We began with a nanobody of 119 residues, set against a SnoaL-like domain-containing protein from Pseudomonadota. Every structure here was modelled, and every effect on binding came from scoring the predicted interface, with nothing measured.

The target: MTPQEMIQFVDDLYTATGAGDWDKAASMLTDDFAVHEADSLPMAGTYRGKNALQELFVKVMGMCDVASLDRIETTAGKDHAVTLLSFRFADPDLAPAELCEVFKFRDGKCCEIKPYYFDPSVFHAATRAKAAASAA

The starting nanobody: QGQLVESGGGLVQPGGSLRLSCADAGSTLSYPMRAWYRQAPGKERELVARIFAGDITDYADFVKGRFTISRDNAKSTLYLQMNSLKPEDTAMYYCARWGVDGNRMGFYWGQGTRVTVSA

Backbone model:
Amino acid sequence: MTPQEMIQFVDDLYTATGAGDWDKAASMLTDDFAVHEADSLPMAGTYRGKNALQELFVKVMGMCDVASLDRIETTAGKDHAVTLLSFRFADPDLAPAELCEVFKFRDGKCCEIKPYYFDPSVFHAATRAKAAASAA
Amino acid sequence: QGQLVESGGGLVQPGGSLRLSCADAGSTLSYPMRAWYRQAPGKERELVARIFAGDITDYADFVKGRFTISRDNAKSTLYLQMNSLKPEDTAMYYCARWGVDGNRMGFYWGQGTRVTVSA
């Protein structure tokens, strides 16, 4: 894939997942696709297979109150693309969670996503804020 | 992003029931998440219930089995069945959906429908 093709691919994947078109999203992934969430995050772990993005979406939305996810820019190299993102939470006192998602490509499909958060503690604060709101 | 239109609010006595509806004529049936939020006077807007694609549901702790979120794909309509209503449930109730608009994914909101629970 060319860098321009990778950028378009990433845009299409975000559009599919953001619209809930999970069949389209799954068709863009390899059979051995995985998302690797770092051990420092409340959703830490490896999410495998063509349904991994849907499963992760449900998990994240269940553990904290997300207001929005903004895509800032996607850049691409030889076999990887990187998207800059900002998560905002429903609680206005919480700082945004800034991150990069690194996409790895194989045979015209995405085989791996690895998110990198600038400050993982923001996600932990968001999960505590949801837990505290529920207890009050 | 279509318009979300809530209906079914009103005045009800404690212990009563209401069914809220949210029409989303411009939506697809495959939205990844749809939700009900409420805002009581002097309070911040808070989650009541949400439903994901595949009918996985999640409820705020204060609901405790009193409310049920559901949807009718044929009518492009989201519902909130509210039973055993309490004065504390008095609020403006908002329908929301998670969607994409350009580079932003996030909630899109209706205008709200008022629920008043009092004797």
């Amino acid at each position: 894939m060319t860098p321009q093709e990778m950028i378009q691919f990433v845009d299409d994947l975000y559009t599919a997942t953001g619209a809930g078109d999970w069949d389209k999203a799954a068709s863009m992934l390899t059979d051995d696709f995985a998302v690797h969430e770092a051990d420092s995050l409340p959703m830490a772990g490896t999410y495998r297979g063509k349904n991994a993005l849907q499963e992760l979406f449900v998990k994240v939305m269940g553990m904290c109150d997300v207001a929005s996810l903004d895509r800032i820019e996607t850049t691409a190299g030889k076999d990887h693309a990187v998207t800059l993102l900002s998560f905002r939470f429903a609680d206005p006192d919480l700082a945004p969670a800034e991150l990069c998602e690194v996409f790895k490509f194989r045979d015209g499909k995405c085989c791996e996503i690895k998110p990198y958060y600038f400050d993982p503690s923001v996600f932990h604060a968001a999960t505590r804020a949801k837990a505290a709101a529920s207890a009050a | 992003q279509g318009q979300l239109v809530e209906s079914g609010g009103g005045l009800v006595q404690p212990g009563g029931s209401l069914r809220l509806s949210c029409a989303d004529a411009g939506s697809t049936l495959s939205y990844p998440m749809r939700a009900w939020y409420r805002q009581a006077p002097g309070k911040e807007r808070e989650l009541v219930a949400r439903i994901f694609a595949g009918d996985i549901t999640d409820y705020a702790d204060f609901v405790k089995g009193r409310f049920t979120i559901s949807r009718d794909n044929a009518k492009s309509t989201l519902y909130l069945q509210m039973n055993s209503l309490k004065p504390e449930d008095t609020a403006m109730y908002y329908c929301a959906r998670w969607g994409v608009d350009g580079n932003r994914m996030g909630f899109y909101w209706g205008q709200g429908t008022r629920v008043t629970v009092s004797a």

Let us look first at how it sat. The binder's M33 in CDR1, F52 in CDR2 and W98 in CDR3 gathered on a hydrophobic patch around the target's helical residues F57 and M61. Beside them, the binder's P32 and V100 covered the end of another target helix, at G18 and A19. CDR3 then ran along a target strand, with backbone hydrogen bonds from its N103 and M105 to the target's R71 and L69. Salt bridges joined the binder's R50 and R104 to the target's D65 and D70, respectively.

Each trial mutated the best binder so far, which I will call the incumbent, and was judged against it.

## Trial 1: N103L

N103L, in CDR3, came out about level in the prediction and was not kept. Like asparagine, leucine rested against the target's R71 and shared a main-chain hydrogen bond with it. Such a bond needs no particular side chain, which may be why a polar amide could give way to a hydrocarbon.

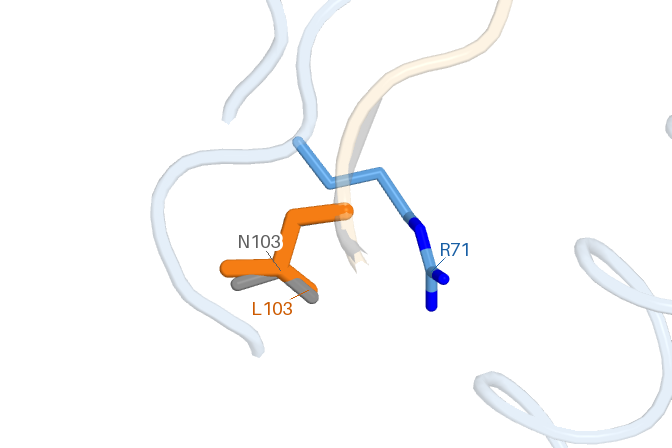
N103L beside the target's R71, with the old side chain in gray, the new one in orange and the target in blue. The close-ups each come from a single predicted structure, whose polar contacts are dashed; the text goes by what most predictions agree on, which may be fewer bonds.

## Trial 2: F107Y

F107Y, further along CDR3, gave a better predicted binder and became the incumbent. Phenylalanine had only grazed the target's V66 and A67, and tyrosine extended that light touch to M61 and D65. The firmer changes lay in the framework: the binder's Y37 now packed against and hydrogen-bonded to the target's D65, and the binder's E44 met the target's P92. The added hydroxyl may therefore have helped indirectly, by altering how this face settled.

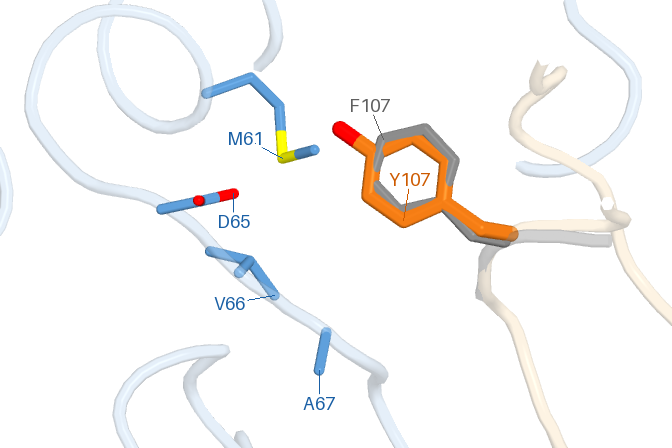
F107Y with the target's M61, D65, V66 and A67.

## Trial 3: G106P

G106P, also in CDR3, was far inferior by the score and was dropped. Glycine had lightly brushed the target's A67 and S68. The variant could not be placed reliably on the target, so we had no new contacts to read. Proline restricts the backbone and lacks an amide hydrogen, and it plausibly disturbed the neighbouring stretch that paired with the target's strand.

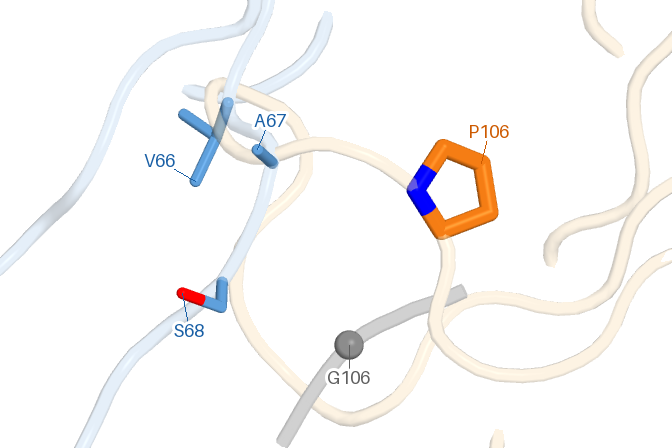
G106P laid onto the earlier design's pose, near the target's V66, A67 and S68.

## Trial 4: Y31F and M105Q

Y31F in CDR1 and M105Q in CDR3 together came out ahead in the prediction, and both were carried forward. At position 31, either ring merely skimmed the target's A19 and G20. At 105, glutamine kept methionine's packing on the target's G18 and L69, and the backbone bond to L69, but gave up a contact that methionine made with the target's Y14 in the incumbent. These contacts did not explain the gain, and we could not assign it to either mutation.

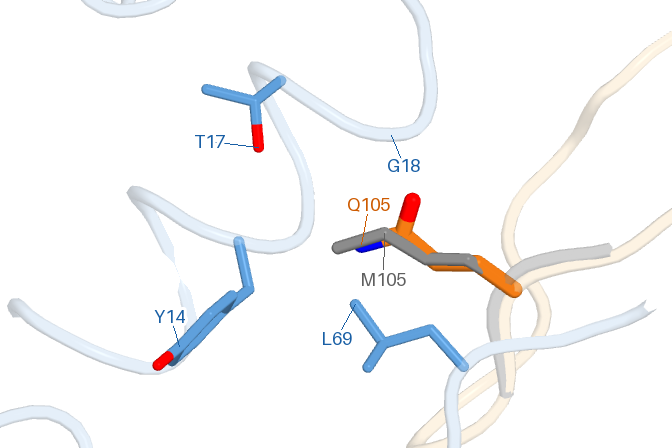
M105Q among the target's Y14, T17, G18 and L69.

## Trial 5: T28G

T28G, in CDR1, left predicted binding essentially unchanged, and the incumbent stood. Neither threonine nor glycine made lasting contact with the target, so removing the side chain apparently cost the interface nothing.

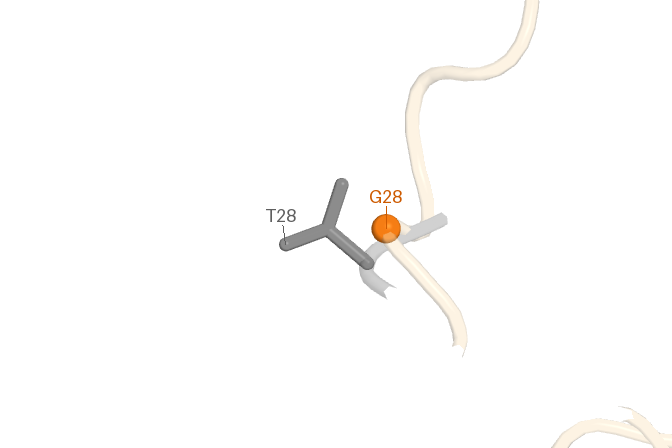
T28G, with no target residue near enough to be drawn.

## Trial 6: Y107R

With Y107R, in CDR3, the score was much the same, and tyrosine stayed. Where tyrosine had made only glancing contacts, arginine formed a salt bridge with the target's D65, shared a backbone bond with its A67, and lay against its A67 and A90. Meanwhile, contact with the target's G18 passed from the binder's Q105 to its W98. Notice that a residue could look much better connected without improving the prediction.

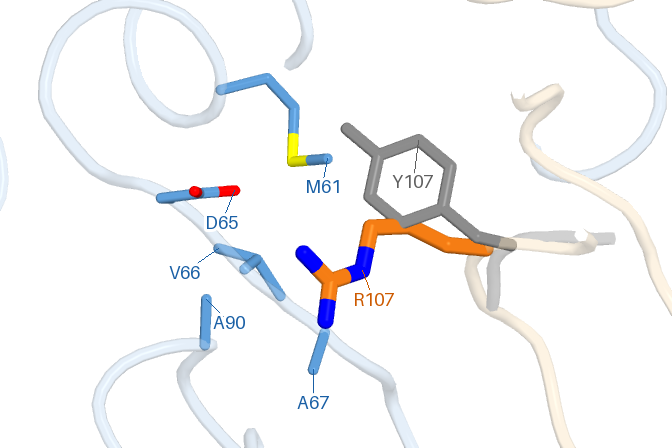
Y107R with the target's M61, D65, V66, A67 and A90.

## Trial 7: Q105W

Q105W, in CDR3, was predicted to weaken binding and was set aside. Tryptophan preserved glutamine's contacts with the target's G18 and L69 and reached its Y14, as methionine had. Elsewhere, the binder's R104 gained packing on the target's S68, while the binder's R50 lost a hydrogen bond to the backbone of the target's C64. Reaching Y14 thus seemed to bring no reward, and the bulky ring may have shifted the fit nearby.

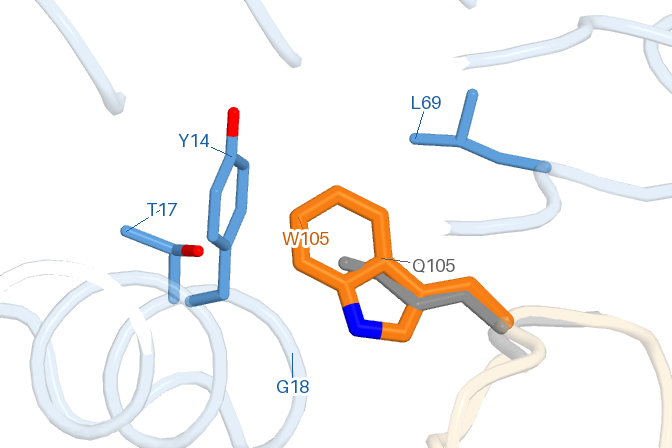
Q105W among the target's Y14, T17, G18 and L69.

## Trial 8: P32F and R50K

P32F in CDR1, paired with R50K in CDR2, roughly tied with the incumbent by the score, and the pair was not adopted. Proline had nestled against the target's G18, A19, G20, W22 and F57, whereas phenylalanine reached only A19. Lysine retained arginine's hydrogen bonds to the target backbone at M61 and C64, lost the salt bridge to D65, and remained near the target's positively charged K130. From this trial alone, we could not tell whether both mutations were neutral or whether they cancelled.

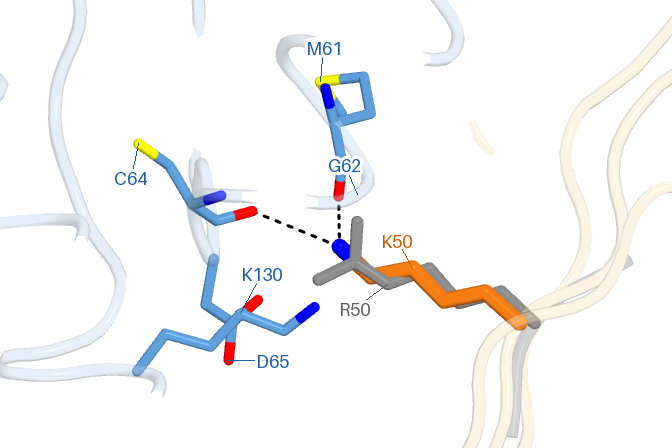
R50K with the target's M61, G62, C64, D65 and K130.

## Trial 9: S30R

S30R, in CDR1, made neither a better nor a poorer predicted binder, so serine remained. Its hydrogen bond to the backbone of the target's A19 was exchanged for packing and a salt bridge with the target's D21. The binder's W98 gained contact with the target's G18, but the binder's P32 came away from G18, A19 and G20. The new charge pair may simply have balanced what was lost.

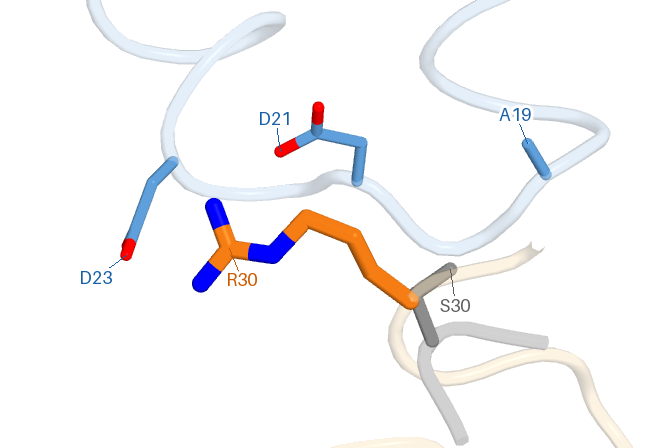
S30R near the target's A19, D21 and D23.

## Trial 10: P32V

P32V, in CDR1, drew level in the prediction and was not retained. Valine gave up proline's broad contact and only brushed the target's A19. Next door, however, the binder's F31 settled onto the target's G20 and D21, suggesting that the loop could compensate.

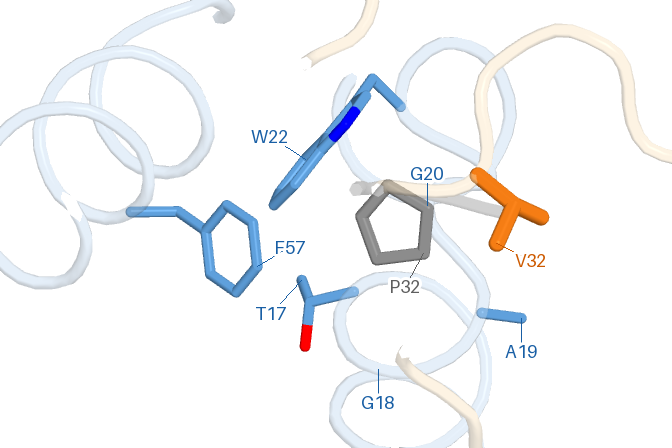
P32V with the target's T17 to G20, W22 and F57.

## Trial 11: W98I and R104Y

W98I and R104Y, both in CDR3, came out far behind in the prediction and were discarded. Tryptophan had spanned the target's F57, M61, V66, A67 and S68. Arginine had paired with the target's D70, though close to the like charge of its R88. No trustworthy arrangement of the new complex emerged. Losing a broad aromatic surface or a salt bridge could each have been costly, and the trial did not separate them.

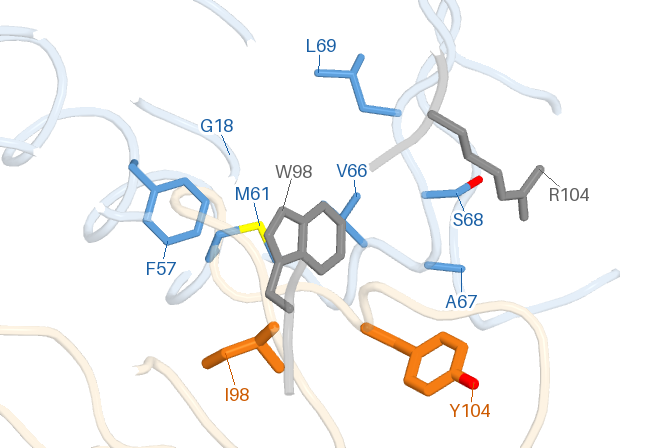
W98I and R104Y laid onto the earlier design's pose, with the target's G18, F57, M61 and V66 to L69.

## Trial 12: R50M and W98Y

R50M in CDR2 with W98Y in CDR3 produced a much poorer predicted binder, and neither was kept. Methionine lay against the target's M61 but offered none of arginine's hydrogen bonds or charge pairing. Tyrosine still covered the target's F57 and M61 but no longer reached V66 to S68. Among other changes, the binder's M33 left the target's M61, and the binder's D58 lost a salt bridge to the target's K130. Both replacements of W98 had now accompanied large losses, which suggested that its ring mattered, although each came with a second mutation.

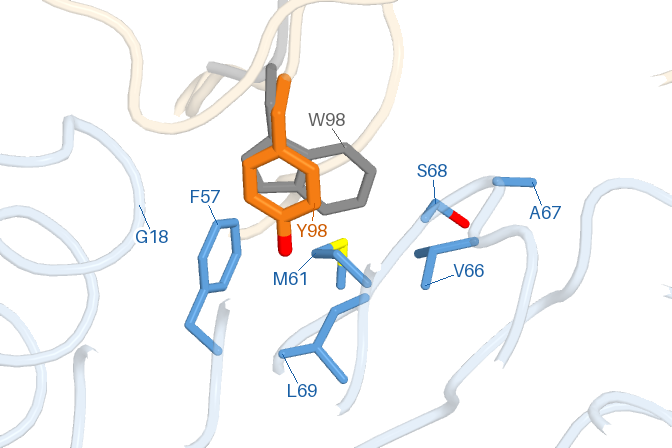
W98Y with the target's G18, F57, M61 and V66 to L69.

## Trial 13: R50K

R50K, this time alone, was superior by the score and joined the incumbent. Lysine kept the hydrogen bonds to the target backbone at M61 and C64. It gave up the salt bridge with the target's D65, but it also no longer sat close to the target's K130. One reading is that the shorter side chain served the backbone carbonyls while easing repulsion. In hindsight, P32F may have masked this benefit in trial 8, where lysine had stayed near K130.

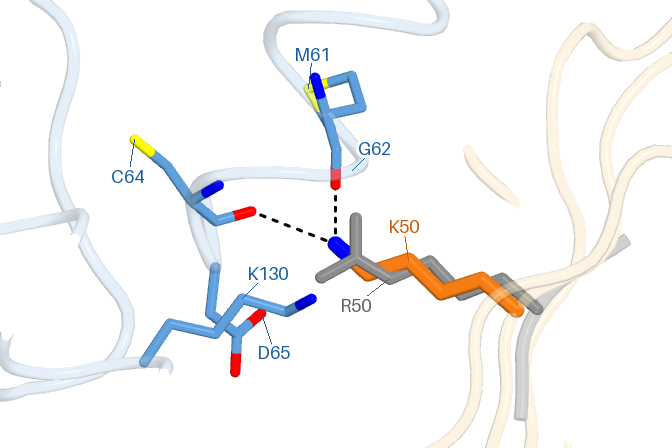
R50K beside the target's M61, G62, C64, D65 and K130.

## Trial 14: S30R

S30R, repeated on the new incumbent, again made no real difference to predicted binding and was left out. Here serine had scarcely met the target's A19 and G20, and arginine once more packed and formed a salt bridge with its D21. Charge pairs at an interface's edge compete with water, which might explain why this one brought no gain in either setting.

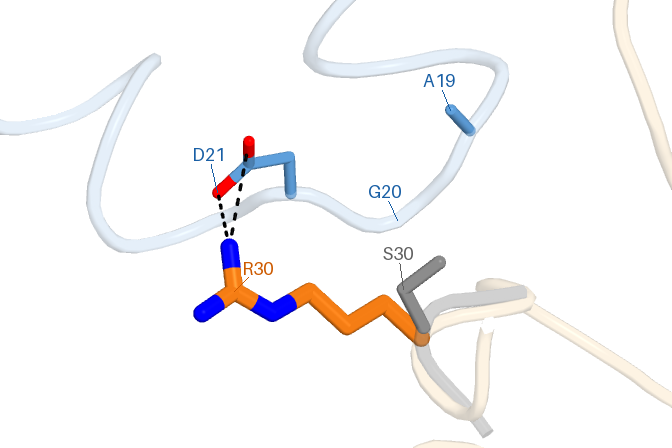
S30R near the target's A19, G20 and D21.

## Trial 15: Y59F

Y59F, in CDR2, scored on a par with the incumbent, which stayed in place. With or without its hydroxyl, the ring made only marginal contact with the target's S134, so there was probably little to gain or lose.

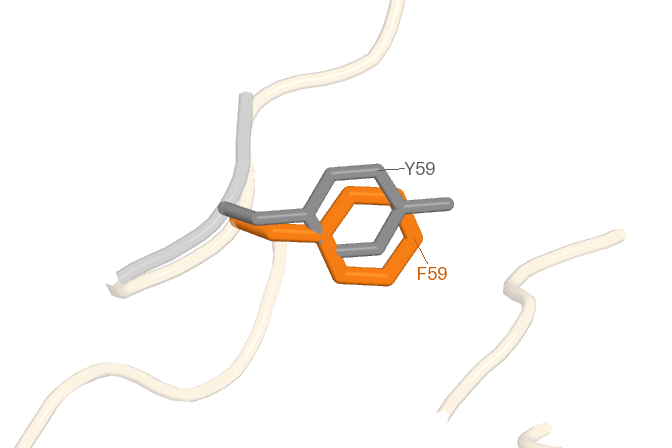
Y59F, with no target residue close enough to appear.

## Trial 16: V100S

V100S, in CDR3, came out behind in the prediction, and valine was retained. Valine had covered the target's T15, G18 and A19, while serine held only G18. In the framework, the binder's D61 also lost its hydrogen bonds to the target's S134, although the binder's F62 gained packing there. A small polar side chain was probably a poorer cover for this helix end than a branched hydrophobic one.

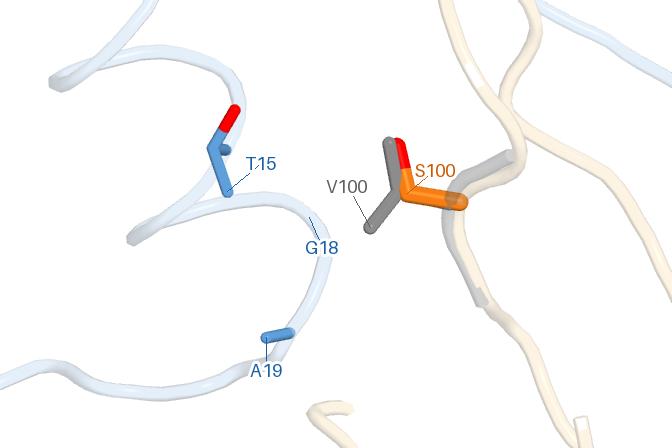
V100S against the target's T15, G18 and A19.

## Trial 17: P32Q

P32Q, in CDR1, gave a comparable predicted binder and was not taken up. Glutamine, like valine, replaced proline's extensive packing with a faint touch on the target's A19. The binder's R104 also ceased to sit near the like charge of the target's R88, which may have offset some of the loss.

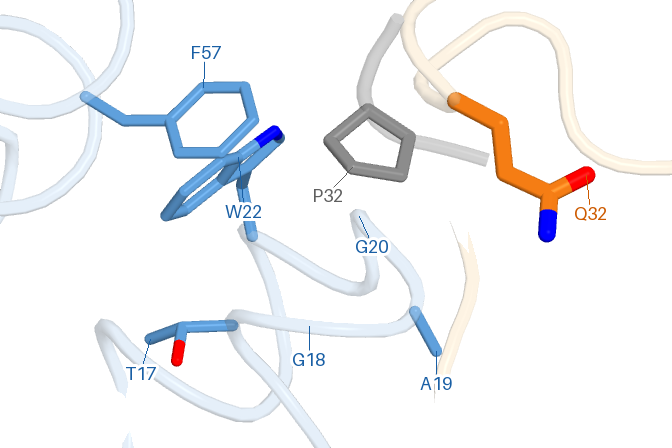
P32Q with the target's T17 to G20, W22 and F57.

## Trial 18: P32L

P32L, at the same position, was predicted to weaken binding greatly, and proline stayed. Of proline's target partners, leucine kept only A19. The binder's I56 also came off the target's V58, and the binder's V100 off the target's A19. Since valine and glutamine had shed proline's contacts without penalty, these wider losses were the likelier cause, though the contacts did not show why leucine provoked them.

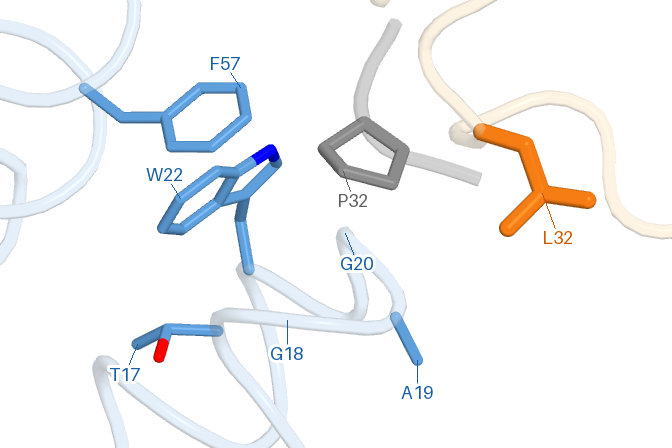
P32L with the target's T17 to G20, W22 and F57.

## The final design and what the target favored

The best design was the incumbent from trial 13, carrying Y31F, R50K, M105Q and F107Y. It was a far better predicted binder than the start, and its interface was modelled with confidence.

Its sequence: QGQLVESGGGLVQPGGSLRLSCADAGSTLSFPMRAWYRQAPGKERELVAKIFAGDITDYADFVKGRFTISRDNAKSTLYLQMNSLKPEDTAMYYCARWGVDGNRQGYYWGQGTRVTVSA

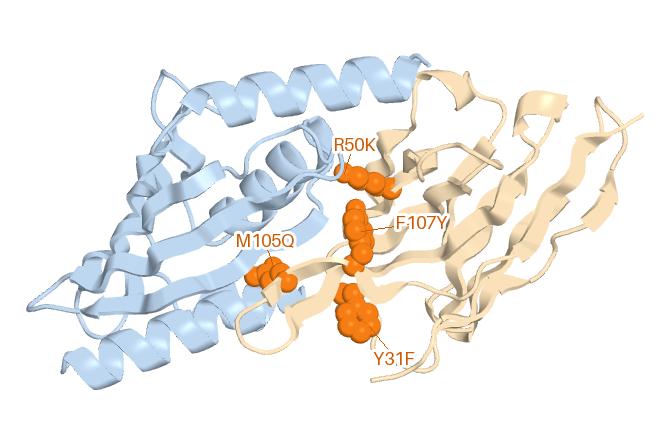
The whole final complex, with the target in pale blue, the binder in pale orange and the side chains that differ from the start as orange spheres.

So what did this target want? The predictions favored hydrophobic cover over its F57, V58 and M61, supplied by the binder's M33, F52, I56 and broad W98, with a nonpolar side chain such as valine at binder position 100 over the neighbouring helix end. They favored a CDR3 backbone paired with the target's L69 and R71. Around this core, the best model joined the binder's Y37, D58 and R104 to the target's D65, K130 and D70, respectively, and laid framework residues 60 to 62 along the target's S134, though none of these binder residues was mutated alone.

At binder position 50, the predictions preferred lysine, which donated hydrogen bonds to the target backbone while avoiding a like charge. At 107 they preferred tyrosine to phenylalanine, with arginine about as good as tyrosine. At 105 they preferred glutamine to tryptophan and, in company with Y31F, to methionine.

They counselled against proline at 106, leucine at 32 and serine at 100, and, less certainly, against shrinking W98. New salt bridges from binder positions 30 and 107 earned no predicted advantage, so the safer course was to preserve the hydrophobic cover and the backbone hydrogen bonds.